The surface this binder covered was a short, mostly hydrophobic helix and the loop leading into it, on a CDP-paratose 2-epimerase from Chloroflexota (possibly just one domain of the enzyme).

Target sequence: MNIEITRKKNNLYRLHDKTIVNASVDDTFNFFSSADNLNFITPPWLRFNIETPRPITMKKNTIIDYKLKLHMISVRWRSLIELWDPPNSFVDKQLIGPYNHWRHLHKIIRLSDKETVVEDIVDYRIPFGFLGRAINYFYVKKDLVKIFSYRKNQIVSYFNN

The starting design, an 86-residue minibinder: DDDDEEELKKEVFKSARKLMKELKKKLKKLKGKGKKEFKKIKKKIMSYLKKYDDSDDDDSEEYLMKALLALVRLYKMKDKLEKEEQ

This is the structural model for those sequences.
């Protein structure tokens, strides 16, 4: 499945992607419980740095602070784990960051004992009124495709040894 | 409801002119507070948009990015001034 980004009302955009991995639902969900695996699936050019002290216990209301670099701009990002429902789903939401809105639903869907779908649904909105459409078209949309393509490749690589 | 590149290019220029006009008016009302910074950023935006308009594909993308970043700086300046007016 290709990464799809569609425009919704009021400059809200939805990124949608599916990745099939050779693992059980439980093993697949557990992968996302580790901060080291979050770092593994994040592109190195973002200079992603988790600032929240380890160990990090993933559960509802966990807050994760990190920094990353977008097009020469260092940004601070604070995520809230809004939902933690092992082994089925979790949601992270931006509390502090470059978007007006960012909510990332992760669905972990069983295909068989040995195969699982990781479904990513990201709803995001860019600030700056009329400029938001241009910023999305020329840069953010393209950046997100690159970021989620890297993420997909790393997840597949981890499970398909 | 897919975005059209030519429409979005026009929106960038239109949004730039609108934002610059609004900020010039606000800064005149505040008797020069921030005028020097505004003029510097405006000059950069105009230069980058001109280079964008004149350039090949690879150079064009870099100039558009720089123009958009400078426009975000103006947008933030406008928001700051509006908060100070309250």
């Amino acid at each position: 499945m290709n990464i799809e980004i569609t425009r919704k009302k009021n400059n809200l955009y939805r990124l949608h992607d599916k990745t099939i991995v050779n693992a059980s639902v439980d093993d697949t969900f557990n992968f996302f419980s580790s901060a080291d695996n979050l770092n593994f699936i994040t592109p190195p050019w973002l200079r992603f740095n988790i600032e929240t002290p380890r160990p990090i216990t993933m559960k509802k209301n966990t807050i994760i602070d990190y920094k990353l670099k977008l097009h020469m701009i260092s940004v601070r990002w604070r995520s809230l784990i809004e939902l933690w429902d092992p082994p089925n789903s979790f949601v992270d939401k931006q509390l502090i960051g470059p978007y007006n809105h960012w909510r990332h639903l992760h669905k972990i869907i069983r295909l068989s004992d040995k195969e699982t779908v990781v479904e990513d649904i990201v709803d995001y909105r860019i600030p700056f009124g009329f400029l938001g459409r241009a910023i999305n078209y020329f840069y953010v949309k393209k950046d997100l495709v690159k970021i989620f393509s890297y993420r997909k490749n790393q997840i597949v690589s981890y499970f398909n040894n | 409801d897919d975005d059209d590149e030519e429409e979005l290019k026009k929106e960038v220029f239109k949004s730039a002119r609108k934002l610059m006009k609004e900020l010039k008016k606000k800064l005149k009302k505040l008797k020069g507070k921030g005028k020097k910074e505004f003029k510097k950023i405006k000059k950069k935006i105009m230069s980058y948009l001109k280079k964008y308009d004149d350039s090949d594909d690879d150079d064009s993308e870099e100039y558009l990015m720089k123009a958009l970043l400078a426009l975000v700086r103006l947008y933030k300046m406008k928001d700051k001034l509006e908060k100070e007016e309250q």

All structures and binding effects here were computed, not measured. The target's patch ran from Phe128 to Tyr139, with positively charged Arg133 among its aromatic and aliphatic side chains. The binder met it with helices 1 and 3 and an acidic N-terminal loop. Each mutant was built from and compared with the working design, meaning the best one so far. Mutations always refer to the binder.

The L68P mutant was predicted to bind far worse. Leu68, in helix 3, had rested against the target's Ile135 and Tyr139, and with proline no reliable complex emerged. Proline lacks a backbone NH, so it probably disrupted the helix as well as removing those contacts.

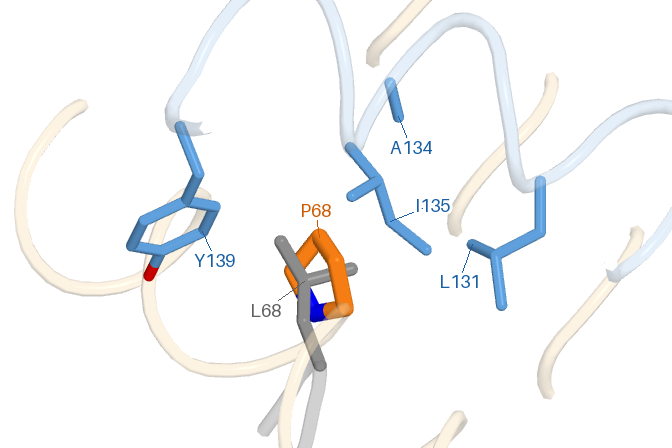
L68P near target Leu131, Ala134, Ile135 and Tyr139, with the old side chain gray, the new one orange and target residues blue. The close-ups each come from a single predicted structure, whose polar contacts are dashed; a bond that most other predictions lack is treated as absent in the text.

The predicted effect of D1S+M65A was weaker binding. Loop position 1 had no lasting contact either way. In helix 3, Ala65 kept the backbone hydrogen bond and contact with target Tyr139 but lost methionine's reach to His71, which may have mattered in this setting.

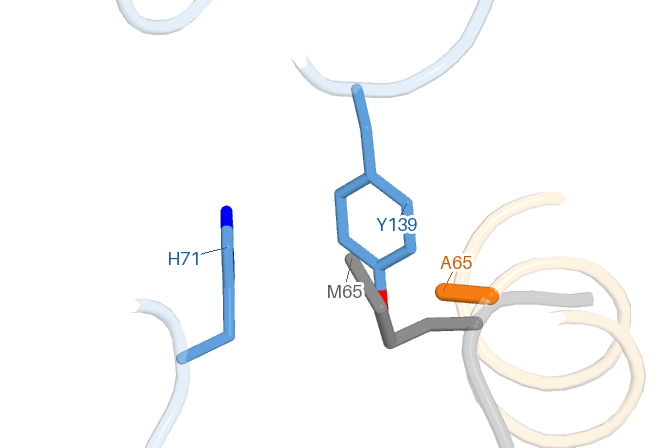
M65A with target His71 and Tyr139.

It seemed from the modelling that K26E+L69T bound much less strongly, and its placement became uncertain. Lys26 in helix 1 had made no steady contact, and Leu69 in helix 3 only grazed target His71 and Ile73. Those contacts hardly explained so large a drop.

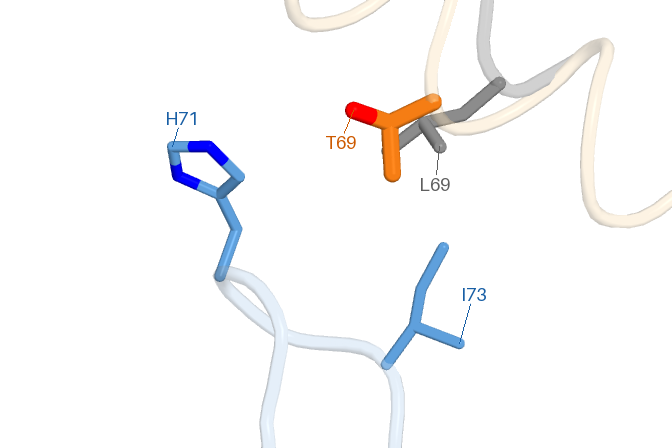
L69T with target His71 and Ile73.

With E5W+L71M, the binder was expected to grip far more loosely. Glu5 had hydrogen-bonded to target Tyr137 and touched Phe138, while Leu71 lay against target Leu131. No dependable binding mode remained, so I couldn't separate the bulky tryptophan's effect from the flexible methionine's.

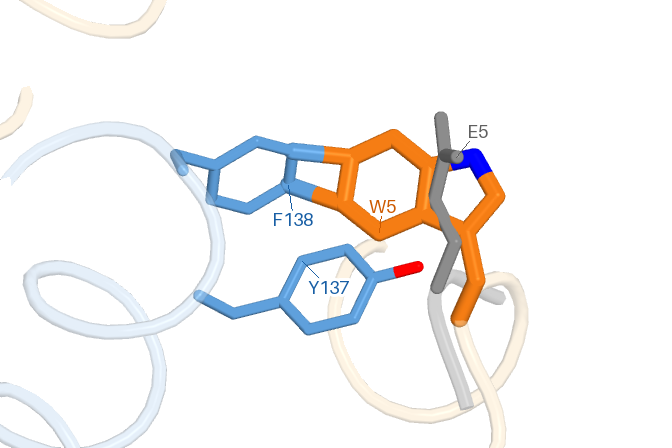
E5W with target Tyr137 and Phe138.

For L8I+E61I+L68V, the predicted call was enhanced binding. In helix 1, Ile8 kept leucine's contacts with target Arg133 and Tyr137 and added Ala134 and Phe138. In helix 3, Ile61 traded a backbone hydrogen bond to Tyr139 for contact with Phe138, and Val68 shifted from Ile135 and Tyr139 to Ala134 and Phe138. The binder's Glu7 gained a salt bridge to Arg133, while Glu5 lost its contacts. Three branched hydrophobic side chains gathering around one ring plausibly helped, though none was tested alone. This became the working design.

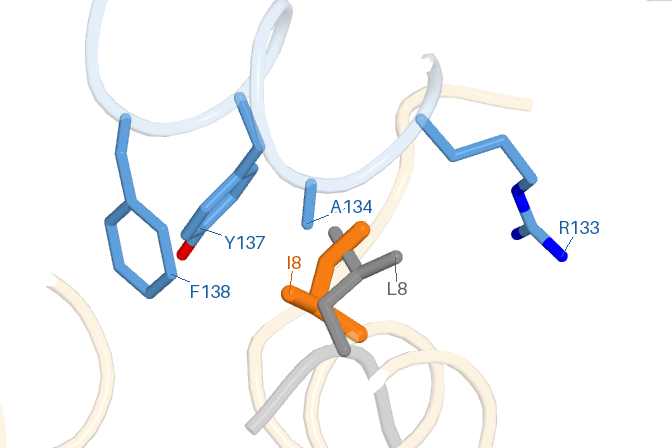
L8I with target Arg133, Ala134, Tyr137 and Phe138.

The V72K mutant bound far worse in the prediction. Val72, in helix 3, had sat against target Phe128 and Ile135, and lysine left no credible docked structure. Burying a charge between those greasy side chains was probably too costly.

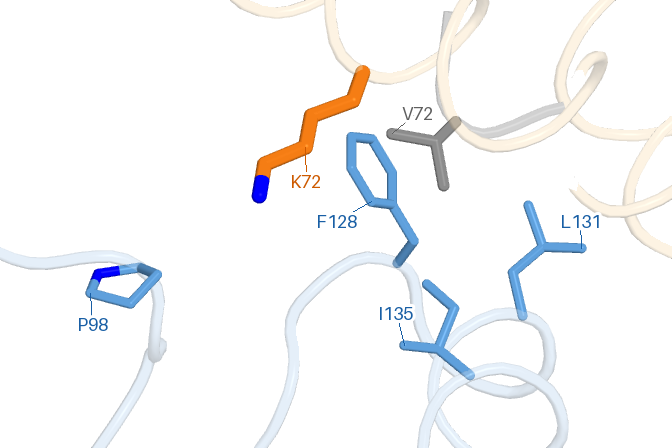
V72K with target Pro98, Phe128, Leu131 and Ile135.

I8A+S15T+V72A was expected to weaken binding. Ala8 no longer reached target Arg133 or Phe138, and Ala72 kept Phe128 but lost Ile135. Thr15 in helix 1 met target Leu131 more fully than serine had, while the binder's Asp3 lost its salt bridge to Arg133. The two alanines presumably left the interface underfilled.

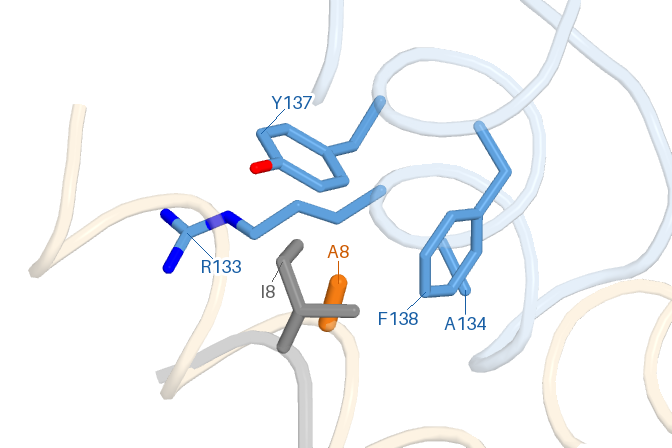
I8A with target Arg133, Ala134, Tyr137 and Phe138.

The K66R mutant appeared, as modelled, to bind about as strongly as the working design. Both side chains at this helix 3 position were positive and only brushed target Tyr139, so Lys66 stayed.

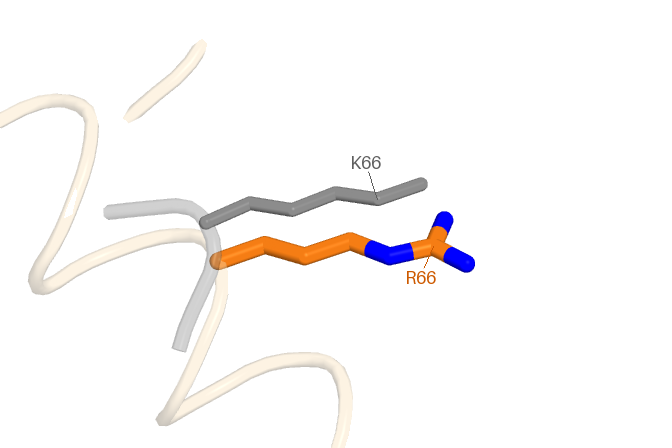
K66R, with no target residue close enough to be drawn.

Once E11F was made, the computed grip tightened. Glu11, in helix 1, had merely skirted target Phe130 and Arg133, whereas phenylalanine lay against both and Ala134. The binder's Leu19 also reached Phe130, and Tyr75 hydrogen-bonded to the backbone of target Gly129, although Glu7's salt bridge went. A nonpolar side chain apparently suited this spot better than a carboxylate, and the mutation was carried forward.

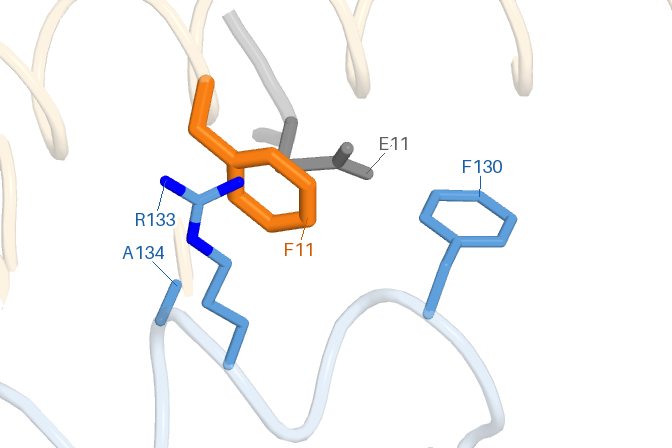
E11F with target Phe130, Arg133 and Ala134.

D1S by itself was predicted to do essentially nothing to binding, and was not kept. Neither residue held on to the target, which suggested that M65A had caused the earlier pair's loss, though the background had since changed.

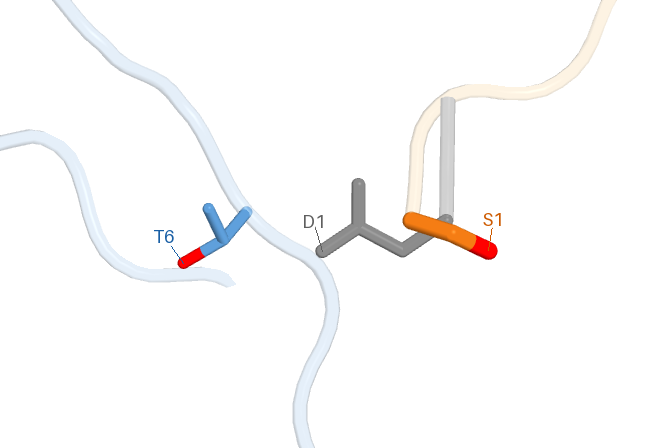
D1S with target Thr6.

The E5A+F11Y+V12N mutant was modelled as a much worse binder, with no trustworthy fit. In helix 1, Glu5 had been making a backbone hydrogen bond to target Tyr137, Phe11 had covered Phe130, Arg133 and Ala134, and Val12 had lightly touched Ala134 and Phe138. Adding a hydroxyl and an amide beside this hydrophobic surface may have been unfavorable.

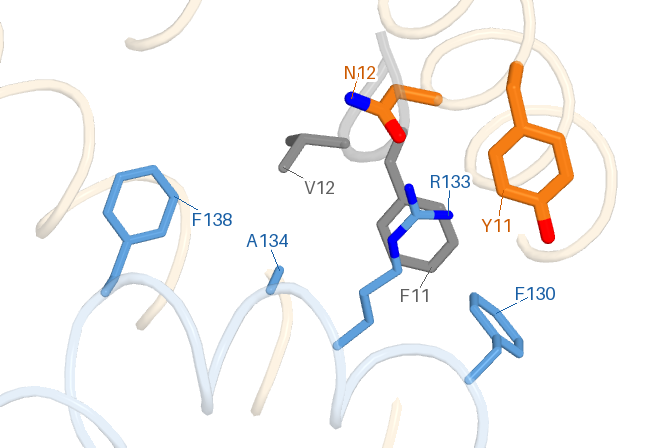
F11Y and V12N laid onto the earlier design's pose, with target Phe130, Arg133, Ala134 and Phe138.

The expected effect of F11V+M65A was stronger binding. Val11 still met target Phe130 and Arg133 but gave up Ala134, which the binder's Ile8 picked up. Ala65 kept Phe138 and the backbone hydrogen bond to Tyr139, though it stopped leaning on that tyrosine. The binder's Lys14 gained Phe130, and Ser15 moved from Phe130 to Leu131. Smaller side chains perhaps let the helices settle differently. Since M65A had earlier appeared in a mutant predicted to bind worse, its effect may have depended on its neighbors. Both mutations entered the working design.

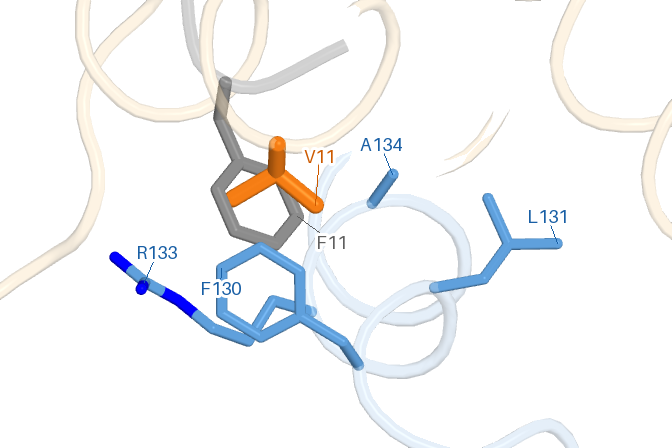
F11V with target Phe130, Leu131, Arg133 and Ala134.

D3E+I8E looked, in the prediction, to bind far less strongly. Asp3 had formed salt bridges with the target's Arg7 and Arg133, and the longer glutamate held neither. Glu8 made its own bridge to Arg133 but lost Ala134 and Phe138. One new ion pair apparently could not repay both the loop's anchoring and the hydrophobic contact.

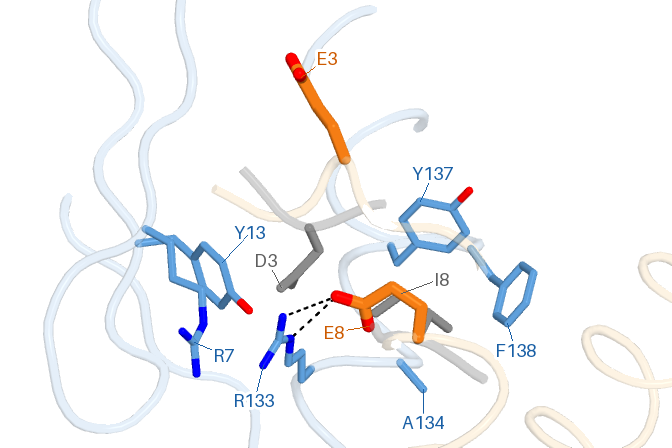
I8E and D3E with target residues including Arg7, Arg133, Ala134, Tyr137 and Phe138.

With E7F+L69F, the predicted grip stayed about the same. Phe7 exchanged a salt bridge to target Arg133 for contact with Phe130 and Arg133, and Phe69 added Ile73 to Tyr139. The binder's Asp1 paired with target Lys141, but Ile8, Val11 and Lys14 each lost a contact. Gains and losses seemed to cancel, and neither mutation was adopted.

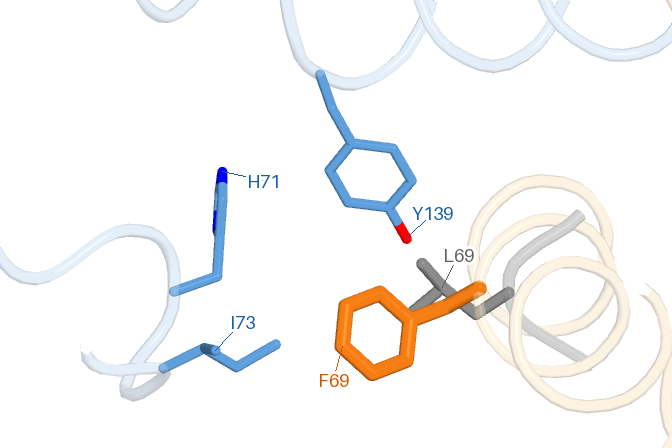
L69F with target His71, Ile73 and Tyr139.

For D3R+S15D+A65E, the computed call was sharply reduced binding. Arg3 lost both salt bridges, as one would expect of a positive charge facing two target arginines. Asp15 drew away from hydrophobic target Leu131, while Glu65 touched Phe138 and hydrogen-bonded to Tyr139. The binder's Val11 and Lys14 also lost Phe130. Any of the three charge changes could have contributed.

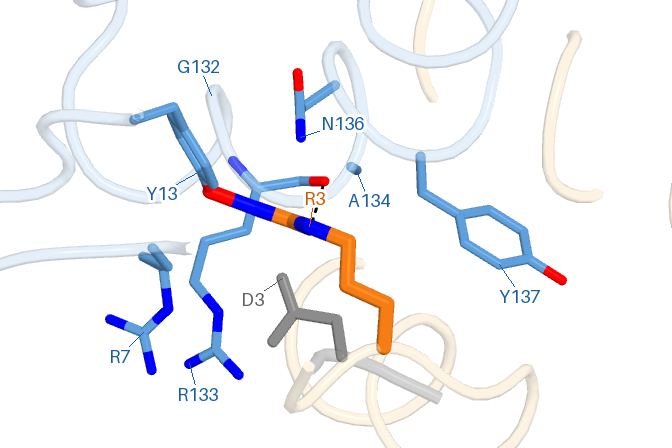
D3R with target residues including Arg7, Tyr13, Arg133 and Tyr137.

The E7N mutant was predicted to bind about as well, and Glu7 stayed. Asparagine gave up the salt bridge and only just reached target Arg133. That bridge was probably worth little, perhaps because the binder's Asp3 already paired with the same arginine.

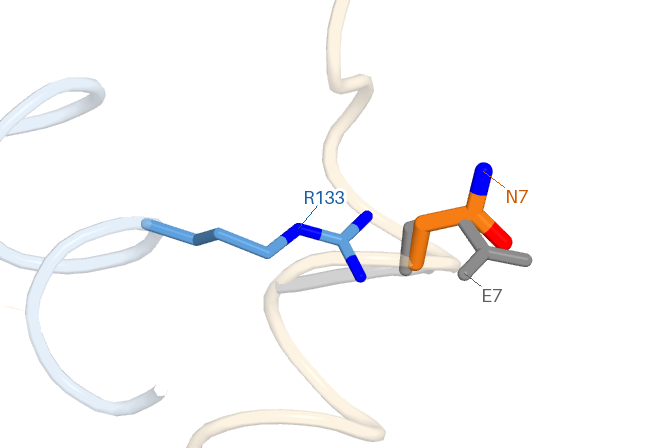
E7N with target Arg133.

The predicted result of E5W+I8F+L69Y was much weaker binding, and no convincing complex formed. Glu5 had only skimmed target Tyr137, Ile8 had nestled among Arg133, Ala134, Tyr137 and Phe138, and Leu69 had met Tyr139. Three large rings may have crowded the interface. E5W had now featured in two large drops, but never alone.

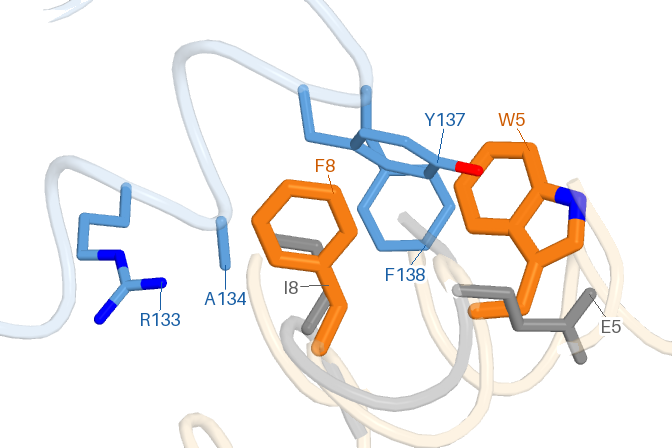
I8F and E5W laid onto the earlier design's pose, with target Arg133, Ala134, Tyr137 and Phe138.

The best design overall was therefore the start plus L8I+E11V+E61I+M65A+L68V. It had a confidently modelled interface and was predicted to bind far better than the starting design.

Final sequence: DDDDEEEIKKVVFKSARKLMKELKKKLKKLKGKGKKEFKKIKKKIMSYLKKYDDSDDDDSIEYLAKAVLALVRLYKMKDKLEKEEQ

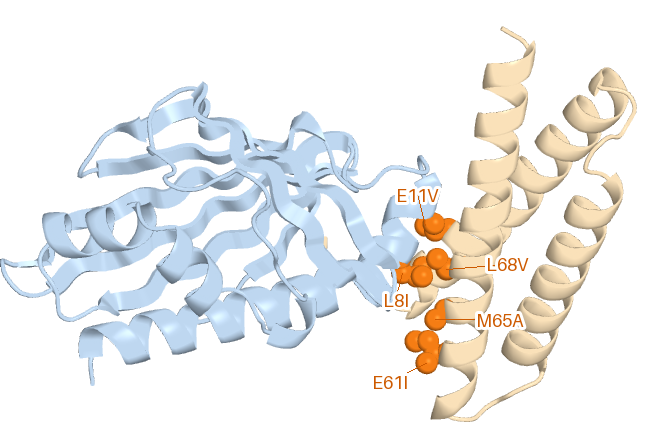
The whole final complex, with the target pale blue, the binder pale orange and side chains that differ from the start as orange spheres.

For this target, the predictions favored compact hydrophobic side chains fitted around its aromatic rings. The binder's Ile8, Ile61, Leu64, Ala65 and Val68 surrounded target Phe138. Position 11 did well with a nonpolar residue against Phe130, and position 69 accepted leucine or, in a paired change, phenylalanine against Tyr139. Binder Ser15 and Leu71 covered target Leu131, while Val72, Tyr75 and Lys76 covered Phe128. At the edge, the models favored aspartate at binder position 3, facing the target's Arg7 and Arg133, whereas Glu7's salt bridge was dispensable.

The clearest things to avoid were proline at 68 and lysine at 72. With less certainty, because they came in combinations, the predictions also disfavored tryptophan at 5, alanine, glutamate or phenylalanine at 8, replacing Asp3, and more polar residues at 11, 12, 15 and 69.